Target, a bacterial phenylacetic acid degradation protein: MKTLTKKLAQHELWEIAASINDPEIPVLSIAELGILRAVETTEHGVKVTITPTYSGCPAMDAIRADLITEFGREGLEASVESVLAPAWTTDWMTESGKAKLTEYGIAPPSGTSQVGSQSGPVRLSLAVKCPLCNSLNTRELTRFSSTSCKALYKCQDCQEPFDYFKVH

Starting design, a 71-residue minibinder: GLSEYEKRILKEILVYELSELLKEAREFIYYGEKNGIFPLSPKDPRFIKYMSEYRKFQRKIAEKIEKIDSL

Co-folded model of the target and the binder:
Amino acid sequence: MKTLTKKLAQHELWEIAASINDPEIPVLSIAELGILRAVETTEHGVKVTITPTYSGCPAMDAIRADLITEFGREGLEASVESVLAPAWTTDWMTESGKAKLTEYGIAPPSGTSQVGSQSGPVRLSLAVKCPLCNSLNTRELTRFSSTSCKALYKCQDCQEPFDYFKVH
Amino acid sequence: GLSEYEKRILKEILVYELSELLKEAREFIYYGEKNGIFPLSPKDPRFIKYMSEYRKFQRKIAEKIEKIDSL
Repeated sequence: MKTLTKKLAQHELWEIAASINDPEIPVLSIAELGILRAVETTEHGVKVTITPTYSGCPAMDAIRADLITEFGREGLEASVESVLAPAWTTDWMTESGKAKLTEYGIAPPSGTSQVGSQSGPVRLSLAVKCPLCNSLNTRELTRFSSTSCKALYKCQDCQEPFDYFKVH
Repeated sequence: GLSEYEKRILKEILVYELSELLKEAREFIYYGEKNGIFPLSPKDPRFIKYMSEYRKFQRKIAEKIEKIDSL
């Protein structure tokens, strides 16, 4: 009886790559954060395309190593390509990723800035909603936190502080 | 109230304490990652317990920032 090498379907390959979390924002997978761009079969394994959240991000080396390890467990040689264009944006974050941020007490990025038609004063209407009580009465305490992607806010209604994942 | 000299000394102490709290919070996030907290359901008791402790860090950090800003 011969043992047949099982070929993995495209969605199975994607799920292997999507099992990798970002080491700086571990509540999100690389797929939910939007840095996983493509997973493609090759003659000898897979080619994985990722994009960094910023140039020189040290998390990308760890993600690359984790991808190689996880595909290697399936007997697949992973080639990981990091691309800079188009640049990563929080617009690529999945809705499930945003829900996870909220469940973790992190306000997700609140949409994109849009240039409105000529109609009145231009205001930044990107109110940050408290992930704990849903109040829009919140204020920024500081733009720094454990990562450059997050700011610290305080809800003025429930008095709880929370991180906000800034729009990029 | 405090003199300007006393405010400066207190602010320096609070900034140092803030930097230590931020470091502790980062270490606690790493602990959560290593212990498989983040894939858990938000209703899982382990997730709830972890988040309760994480919020204590956030409150301490916020109190420090507000006190520094008041000086």

The binder's first helix and the loop after it lie against a target loop carrying Pro26 and Val27, and also reach the target's Ser146 and Glu103. Its second helix runs from the target's Tyr104 across strands that mix nonpolar residues (Leu141, Leu152, Pro161) with charged ones (Arg139, Lys154, Glu160, Asp163). Every structure and change in binding described here is predicted, not measured.

The first step makes two substitutions in the second helix, M51E and E66G. The binder's Met51 only grazes the target's Tyr104, while Glu66 forms salt bridges with the target's Arg139 and Lys154. Predicted affinity is far lower, and the starting design remains the current lead. The variant cannot be placed reliably on the target. Glycine removes the bridging charge and tends to loosen helices, though the new glutamate may share the blame.

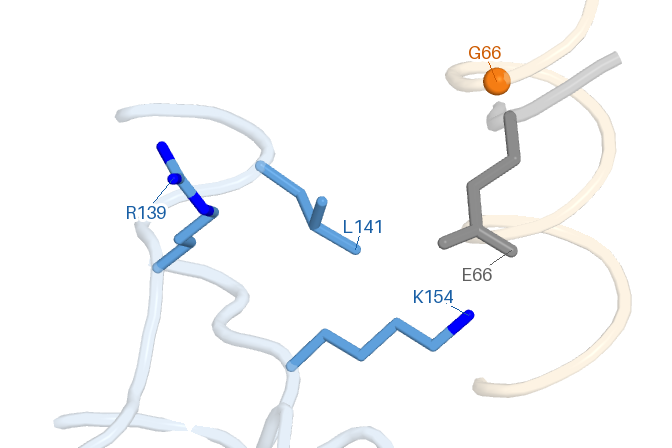
E66G beside the target's Arg139, Leu141 and Lys154, with the old side chain gray, the new residue orange and target residues blue. Each close-up shows one of several predicted models, with close polar atoms joined by dashes; the discussion ignores those that don't recur across predictions.

P42K changes a binder loop proline that rests against the target's Glu103. The modelled interaction gets stronger, and this variant becomes the current lead. Lys42 still lies against Glu103, and the backbone of the binder's Phe38 gains a hydrogen bond to the target's Tyr104. A more flexible loop or a positive charge near the glutamate could be responsible, although no salt bridge appears.

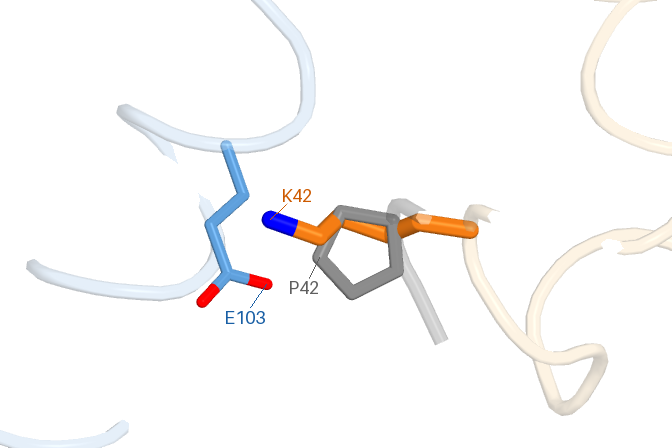
P42K beside the target's Glu103.

Next, E33F replaces a first-helix glutamate touching the target's Pro26, and K42R replaces the lysine against the target's Glu103. Predicted affinity is about the same, so neither is kept. Phe33 spreads over the target's Asn21, Pro23 and Pro26, the binder's Tyr30 also reaches Pro23, and Arg42 stays on Glu103. The wider contact brings no evident net benefit.

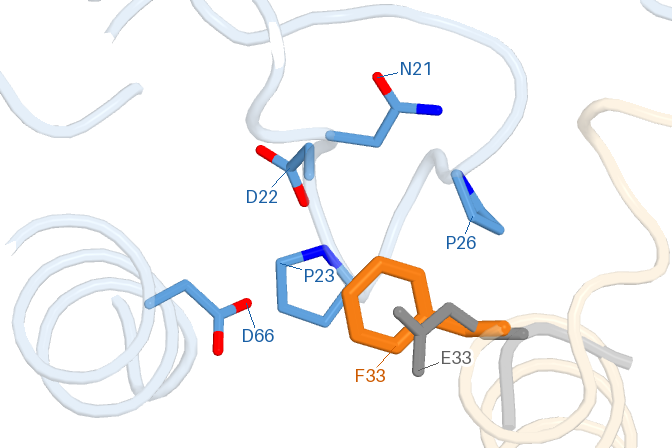
E33F with the target's Asn21, Pro23 and Pro26.

F38D and Q58E introduce acidic side chains. The binder's loop residue Phe38 sits on the target's Pro26 and Val27, its backbone bonded to Tyr104, while Gln58 in the second helix skims the target's Leu152 and Pro161 through Asp163. The pair is computed to be highly unfavorable, and no dependable binding position emerges. A charge probably suits the nonpolar patch under Phe38 poorly, and Glu58 may repel Asp163, but the effects cannot be separated.

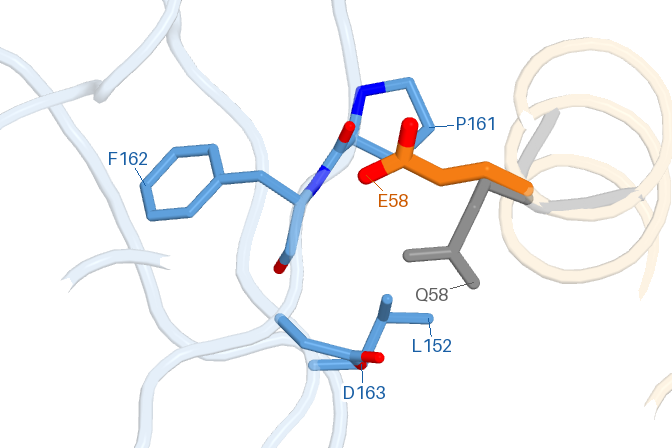
Q58E, laid onto the earlier design's pose, near the target's Leu152, Pro161, Phe162 and Asp163.

M51F alters the methionine now resting on the target's Tyr104, and E66Q alters the glutamate paired with the target's Arg139 and Lys154. This variant is predicted to bind much more weakly. Its placement is uncertain, so new contacts cannot be read. Glutamine keeps glutamate's size without its charge, which suggests the charge matters, though crowding by Phe51 is also possible.

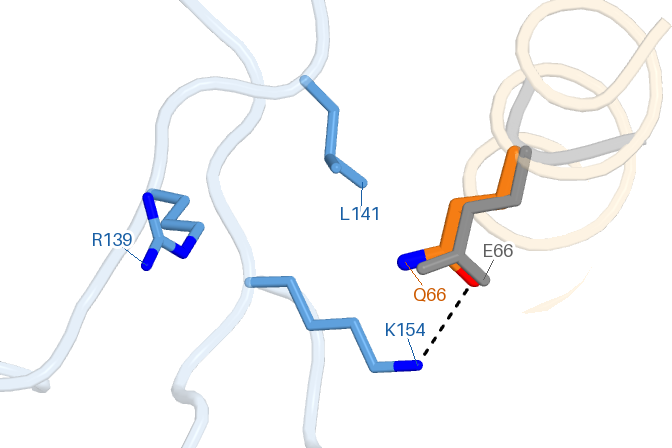
E66Q beside the target's Arg139, Leu141 and Lys154.

The following step combines K11R, at a first-helix position with no lasting target contact, and F47Y, at a second-helix phenylalanine lying against the target's Tyr104. It comes out ahead in the prediction, and both substitutions join P42K in the current lead. Tyr47 only brushes the target's Glu103 and Tyr104, but the binder's Tyr50 and Tyr54 now close against Tyr104, with Tyr50 adding a hydrogen bond. The binder's Phe38 loses its backbone hydrogen bond, and its Arg26 leaves the target's Ser146. Better aromatic packing plausibly outweighs those losses, although neither substitution is tested alone.

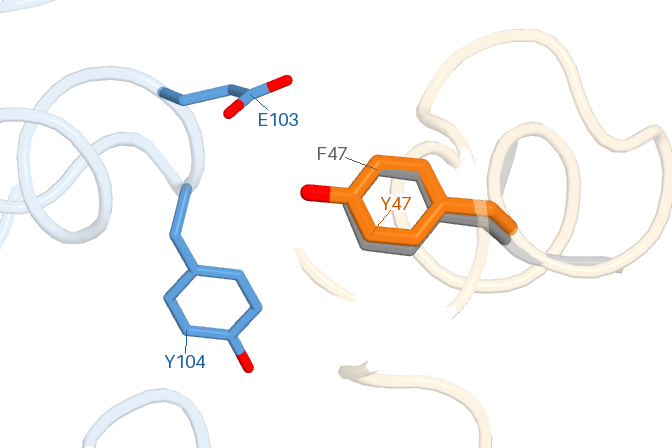
F47Y beside the target's Glu103 and Tyr104.

L10I changes a first-helix leucine with no steady partner on the target, and Y54F removes the hydroxyl from a tyrosine lying on the target's Tyr104. The modelled interaction gets much weaker. Phe54 makes only glancing contact with the target's Asp163, the binder's Tyr50 lets go of Tyr104, and its Phe38 loses the target's Val27. The hydroxyl may help organize the aromatic cluster, but an effect of Ile10 on the binder's fold cannot be excluded.

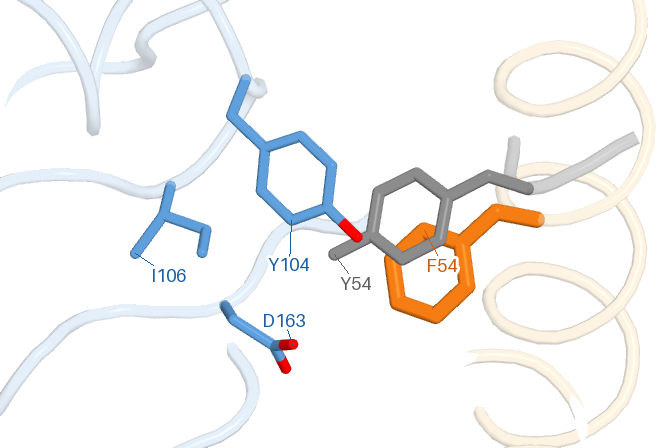
Y54F with the target's Tyr104, Ile106 and Asp163.

R59E reverses the charge of a second-helix arginine that forms a salt bridge with the target's Glu160 and leans on Pro161. Predicted affinity is far lower, with no trustworthy bound arrangement. The substitution stands alone, so the loss belongs to this position, most likely because attraction to Glu160 turns into repulsion.

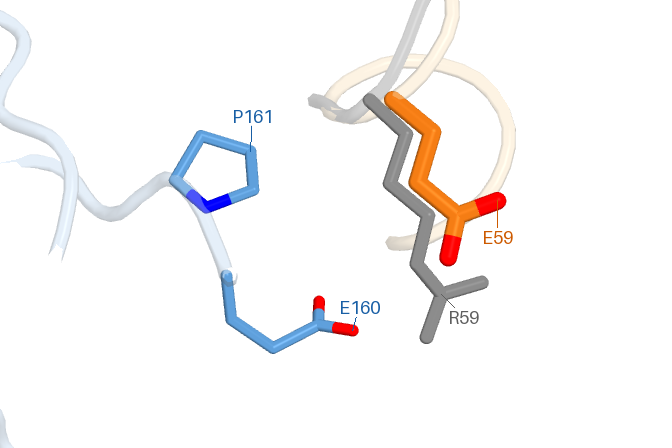
R59E, laid onto the earlier design's pose, beside the target's Glu160 and Pro161.

E66H replaces the glutamate that bridges the target's Arg139 and Lys154 and touches Leu141. It is computed to be strongly unfavorable, and the binder finds no clear position. Histidine is mostly neutral and presumably cannot satisfy those basic residues. Losing Glu66 is thus damaging by itself, which fits the earlier glycine and glutamine variants.

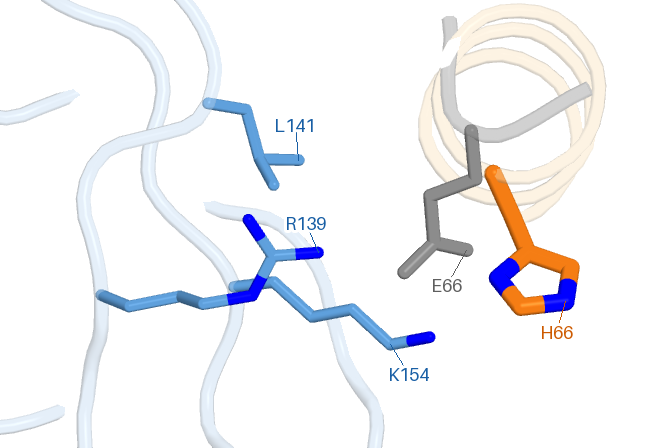
E66H beside the target's Arg139, Leu141 and Lys154.

K42P restores the original proline in place of the loop lysine touching the target's Glu103. The variant comes out behind in the prediction, so Lys42 stays. Proline touches the same glutamate, and the contacts do not explain the difference. Still, the preference for lysine now holds in two backgrounds.

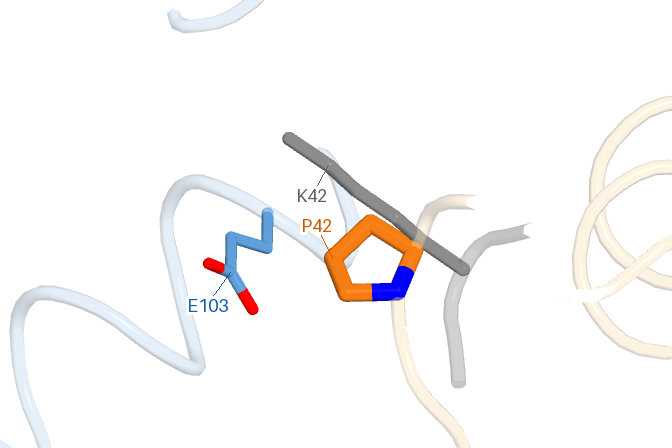
K42P beside the target's Glu103.

E33H puts histidine where the binder's glutamate meets the target's Pro26. Predicted affinity is essentially unchanged, and the current lead stands. Like phenylalanine before it, His33 covers the target's Asn21, Pro23 and Pro26. Simply laying a ring over this loop seems to add little.

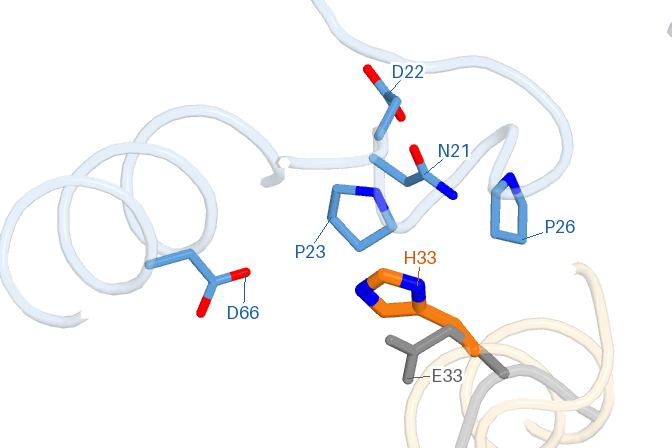
E33H with the target's Asn21, Pro23 and Pro26.

I29Y and Y54W enlarge two binder side chains: Ile29, which reaches from the first helix to the target's Pro26, and Tyr54, which lies on the target's Tyr104. The design is predicted to bind far more weakly. No reliable complex is obtained. Either larger residue could overfill its space, and tryptophan also lacks the hydroxyl of Tyr54.

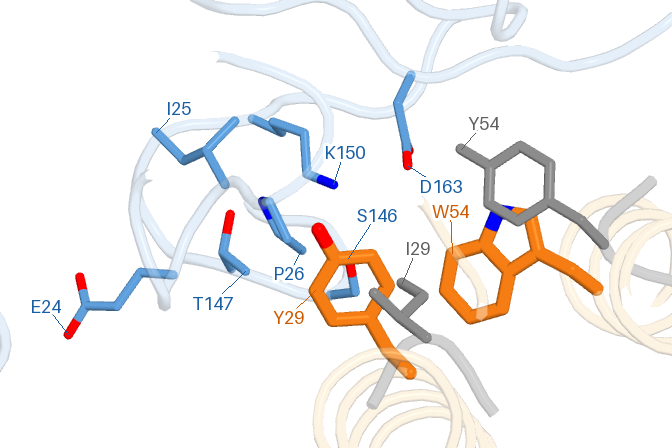
I29Y and Y54W, with target residues including Glu24, Pro26, Ser146 and Asp163.

E33V and E66K replace two binder glutamates, the first against the target's Pro26 and the second paired with its Arg139 and Lys154. This step falls far behind in the prediction, leaving the bound geometry unresolved. Lys66 would face like charges, a likely cause given E66H, so little can be concluded about Val33.

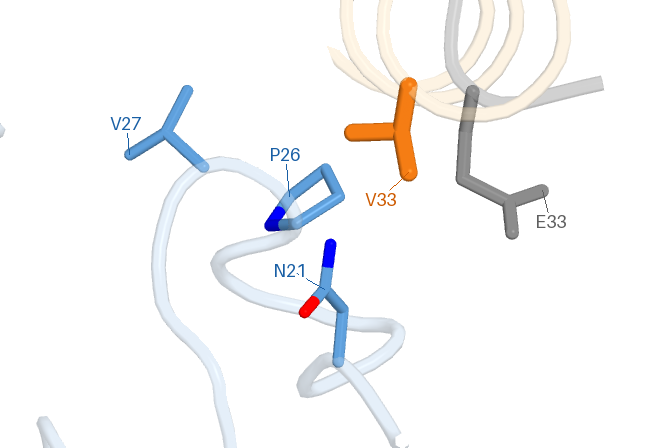
E33V with the target's Asn21, Pro26 and Val27.

In the first helix, V15E changes a valine with no persistent target contact, and E33R changes the glutamate beside the target's Pro26. Predicted affinity is higher, and both enter the current lead. Arg33 lies along the target's Pro23 and Pro26, donates a hydrogen bond to the backbone of Asn21, and forms a salt bridge with the target's Asp66. These polar bonds, which phenylalanine and histidine do not make, are a plausible source of the gain. Glu15 makes no steady contact, though it could contribute indirectly.

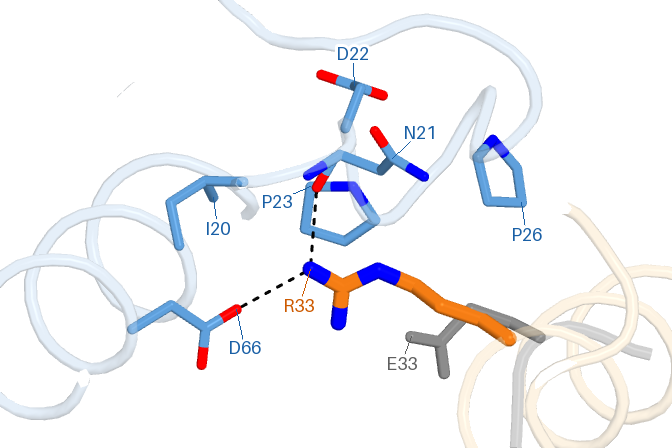
E33R with the target's Asn21, Pro23, Pro26 and Asp66.

R55T and R59Y replace second-helix arginines that both form salt bridges with the target's Glu160. Arg55 also hydrogen-bonds to the backbone of the target's Pro161, and Arg59 rests on that proline. The modelled interaction gets far weaker. Tyr59 keeps Pro161 and hydrogen-bonds to Glu160, but Thr55 loses contact, and the binder's Tyr50 and Tyr54 leave the target's Tyr104. New first-helix contacts with the target's Glu24 and Ser145 do not compensate. The arginines may hold the second helix where its tyrosines can engage.

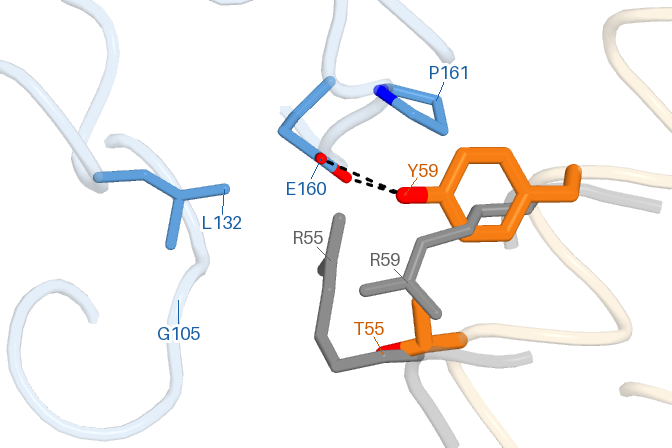
R55T and R59Y with the target's Gly105, Leu132, Glu160 and Pro161.

I29L swaps the isoleucine on the target's Pro26 for its isomer. The substitution is computed to be unfavorable. Leu29 still touches Pro26, yet the binder's Tyr50 loses its packing and hydrogen bond with the target's Tyr104. Different branching may alter how the binder sits, with consequences elsewhere in the interface.

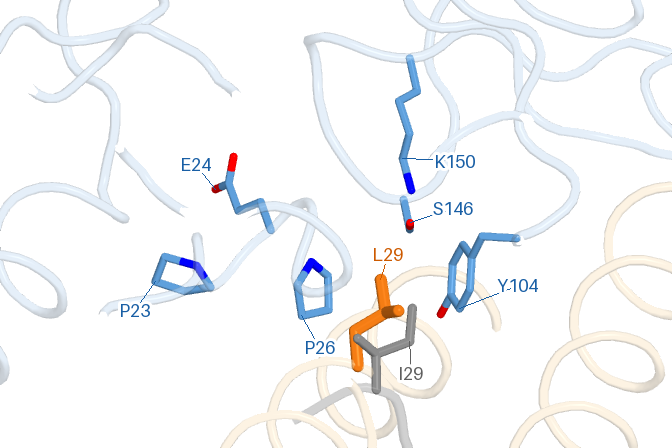
I29L among target residues including Glu24, Pro26 and Tyr104.

L22D places a charge at a first-helix leucine that has no regular contact with the target. The variant comes out about level in the prediction and is not carried forward. Asp22 just grazes the target's Ser146, so the position is probably too peripheral to matter much.

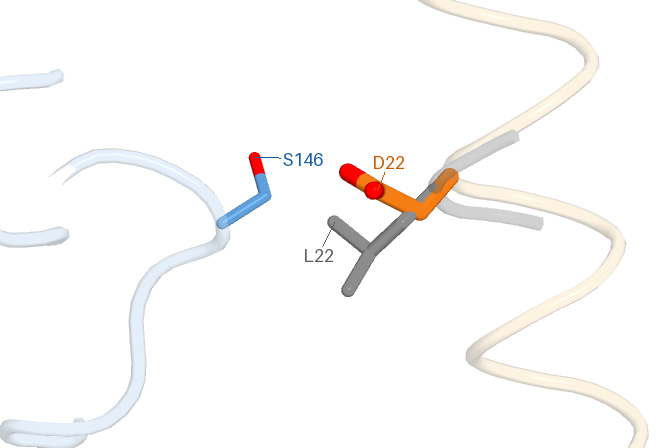
L22D near the target's Ser146.

I29F and A62M add bulk at the binder's Ile29, on the target's Pro26, and at second-helix Ala62, on the target's Pro161. The variant is predicted to bind more weakly. The binder shifts, with Phe29 additionally reaching the target's Glu24, Ser146 and Thr147, and Met62 reaching its Leu141 and Lys154. Other packing appears too, but the binder's Arg33 loses its hydrogen bond and salt bridge, and its Phe38 comes off the target's Tyr104. The extra bulk seems to displace more valuable interactions than it creates.

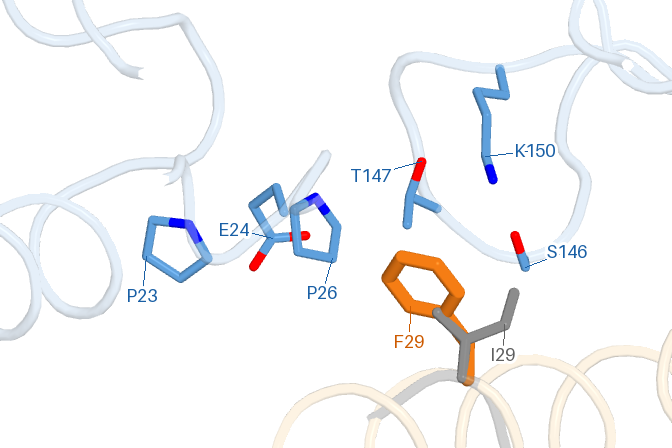
I29F, with the old binder laid onto the new pose, near the target's Glu24, Pro26, Ser146 and Thr147.

The best design overall carries K11R, V15E, E33R, P42K and F47Y. Its interface is modelled with confidence, and it is predicted to bind far more tightly than the starting design.

Its sequence: GLSEYEKRILREILEYELSELLKEAREFIYYGRKNGIFPLSKKDPRYIKYMSEYRKFQRKIAEKIEKIDSL

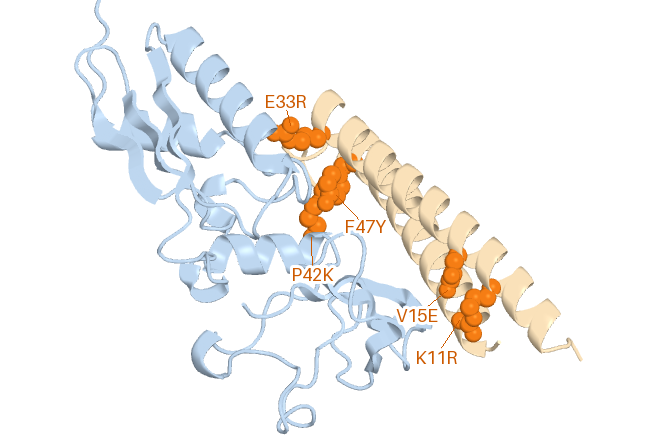
The whole final complex, with the target pale blue, the binder pale orange and side chains that differ from the start as orange spheres.

The predictions favor a binder whose charges complement the target's. They call for glutamate at binder position 66 against the target's Arg139 and Lys154, and arginines at 55 and 59 against its Glu160, with single substitutions supporting 59 and 66 most directly. They also appear to favor arginine at 33, reaching the target's Asn21 backbone and Asp66, and prefer lysine to proline at 42.

Between these charges, the favored packing uses the binder's Ile29 and Phe38 on the target's Pro26 loop, its Tyr50, Met51 and Tyr54 around the target's Tyr104, and its small Ala62 on the target's Pro161. Much of that evidence comes from contacts or paired substitutions and is less certain. The predictions argue against removing or reversing the charges at binder positions 55, 59 and 66, adding acids at 38 and 58 together, replacing Tyr54, and reshaping or enlarging Ile29, even when a bigger side chain touches more of the target.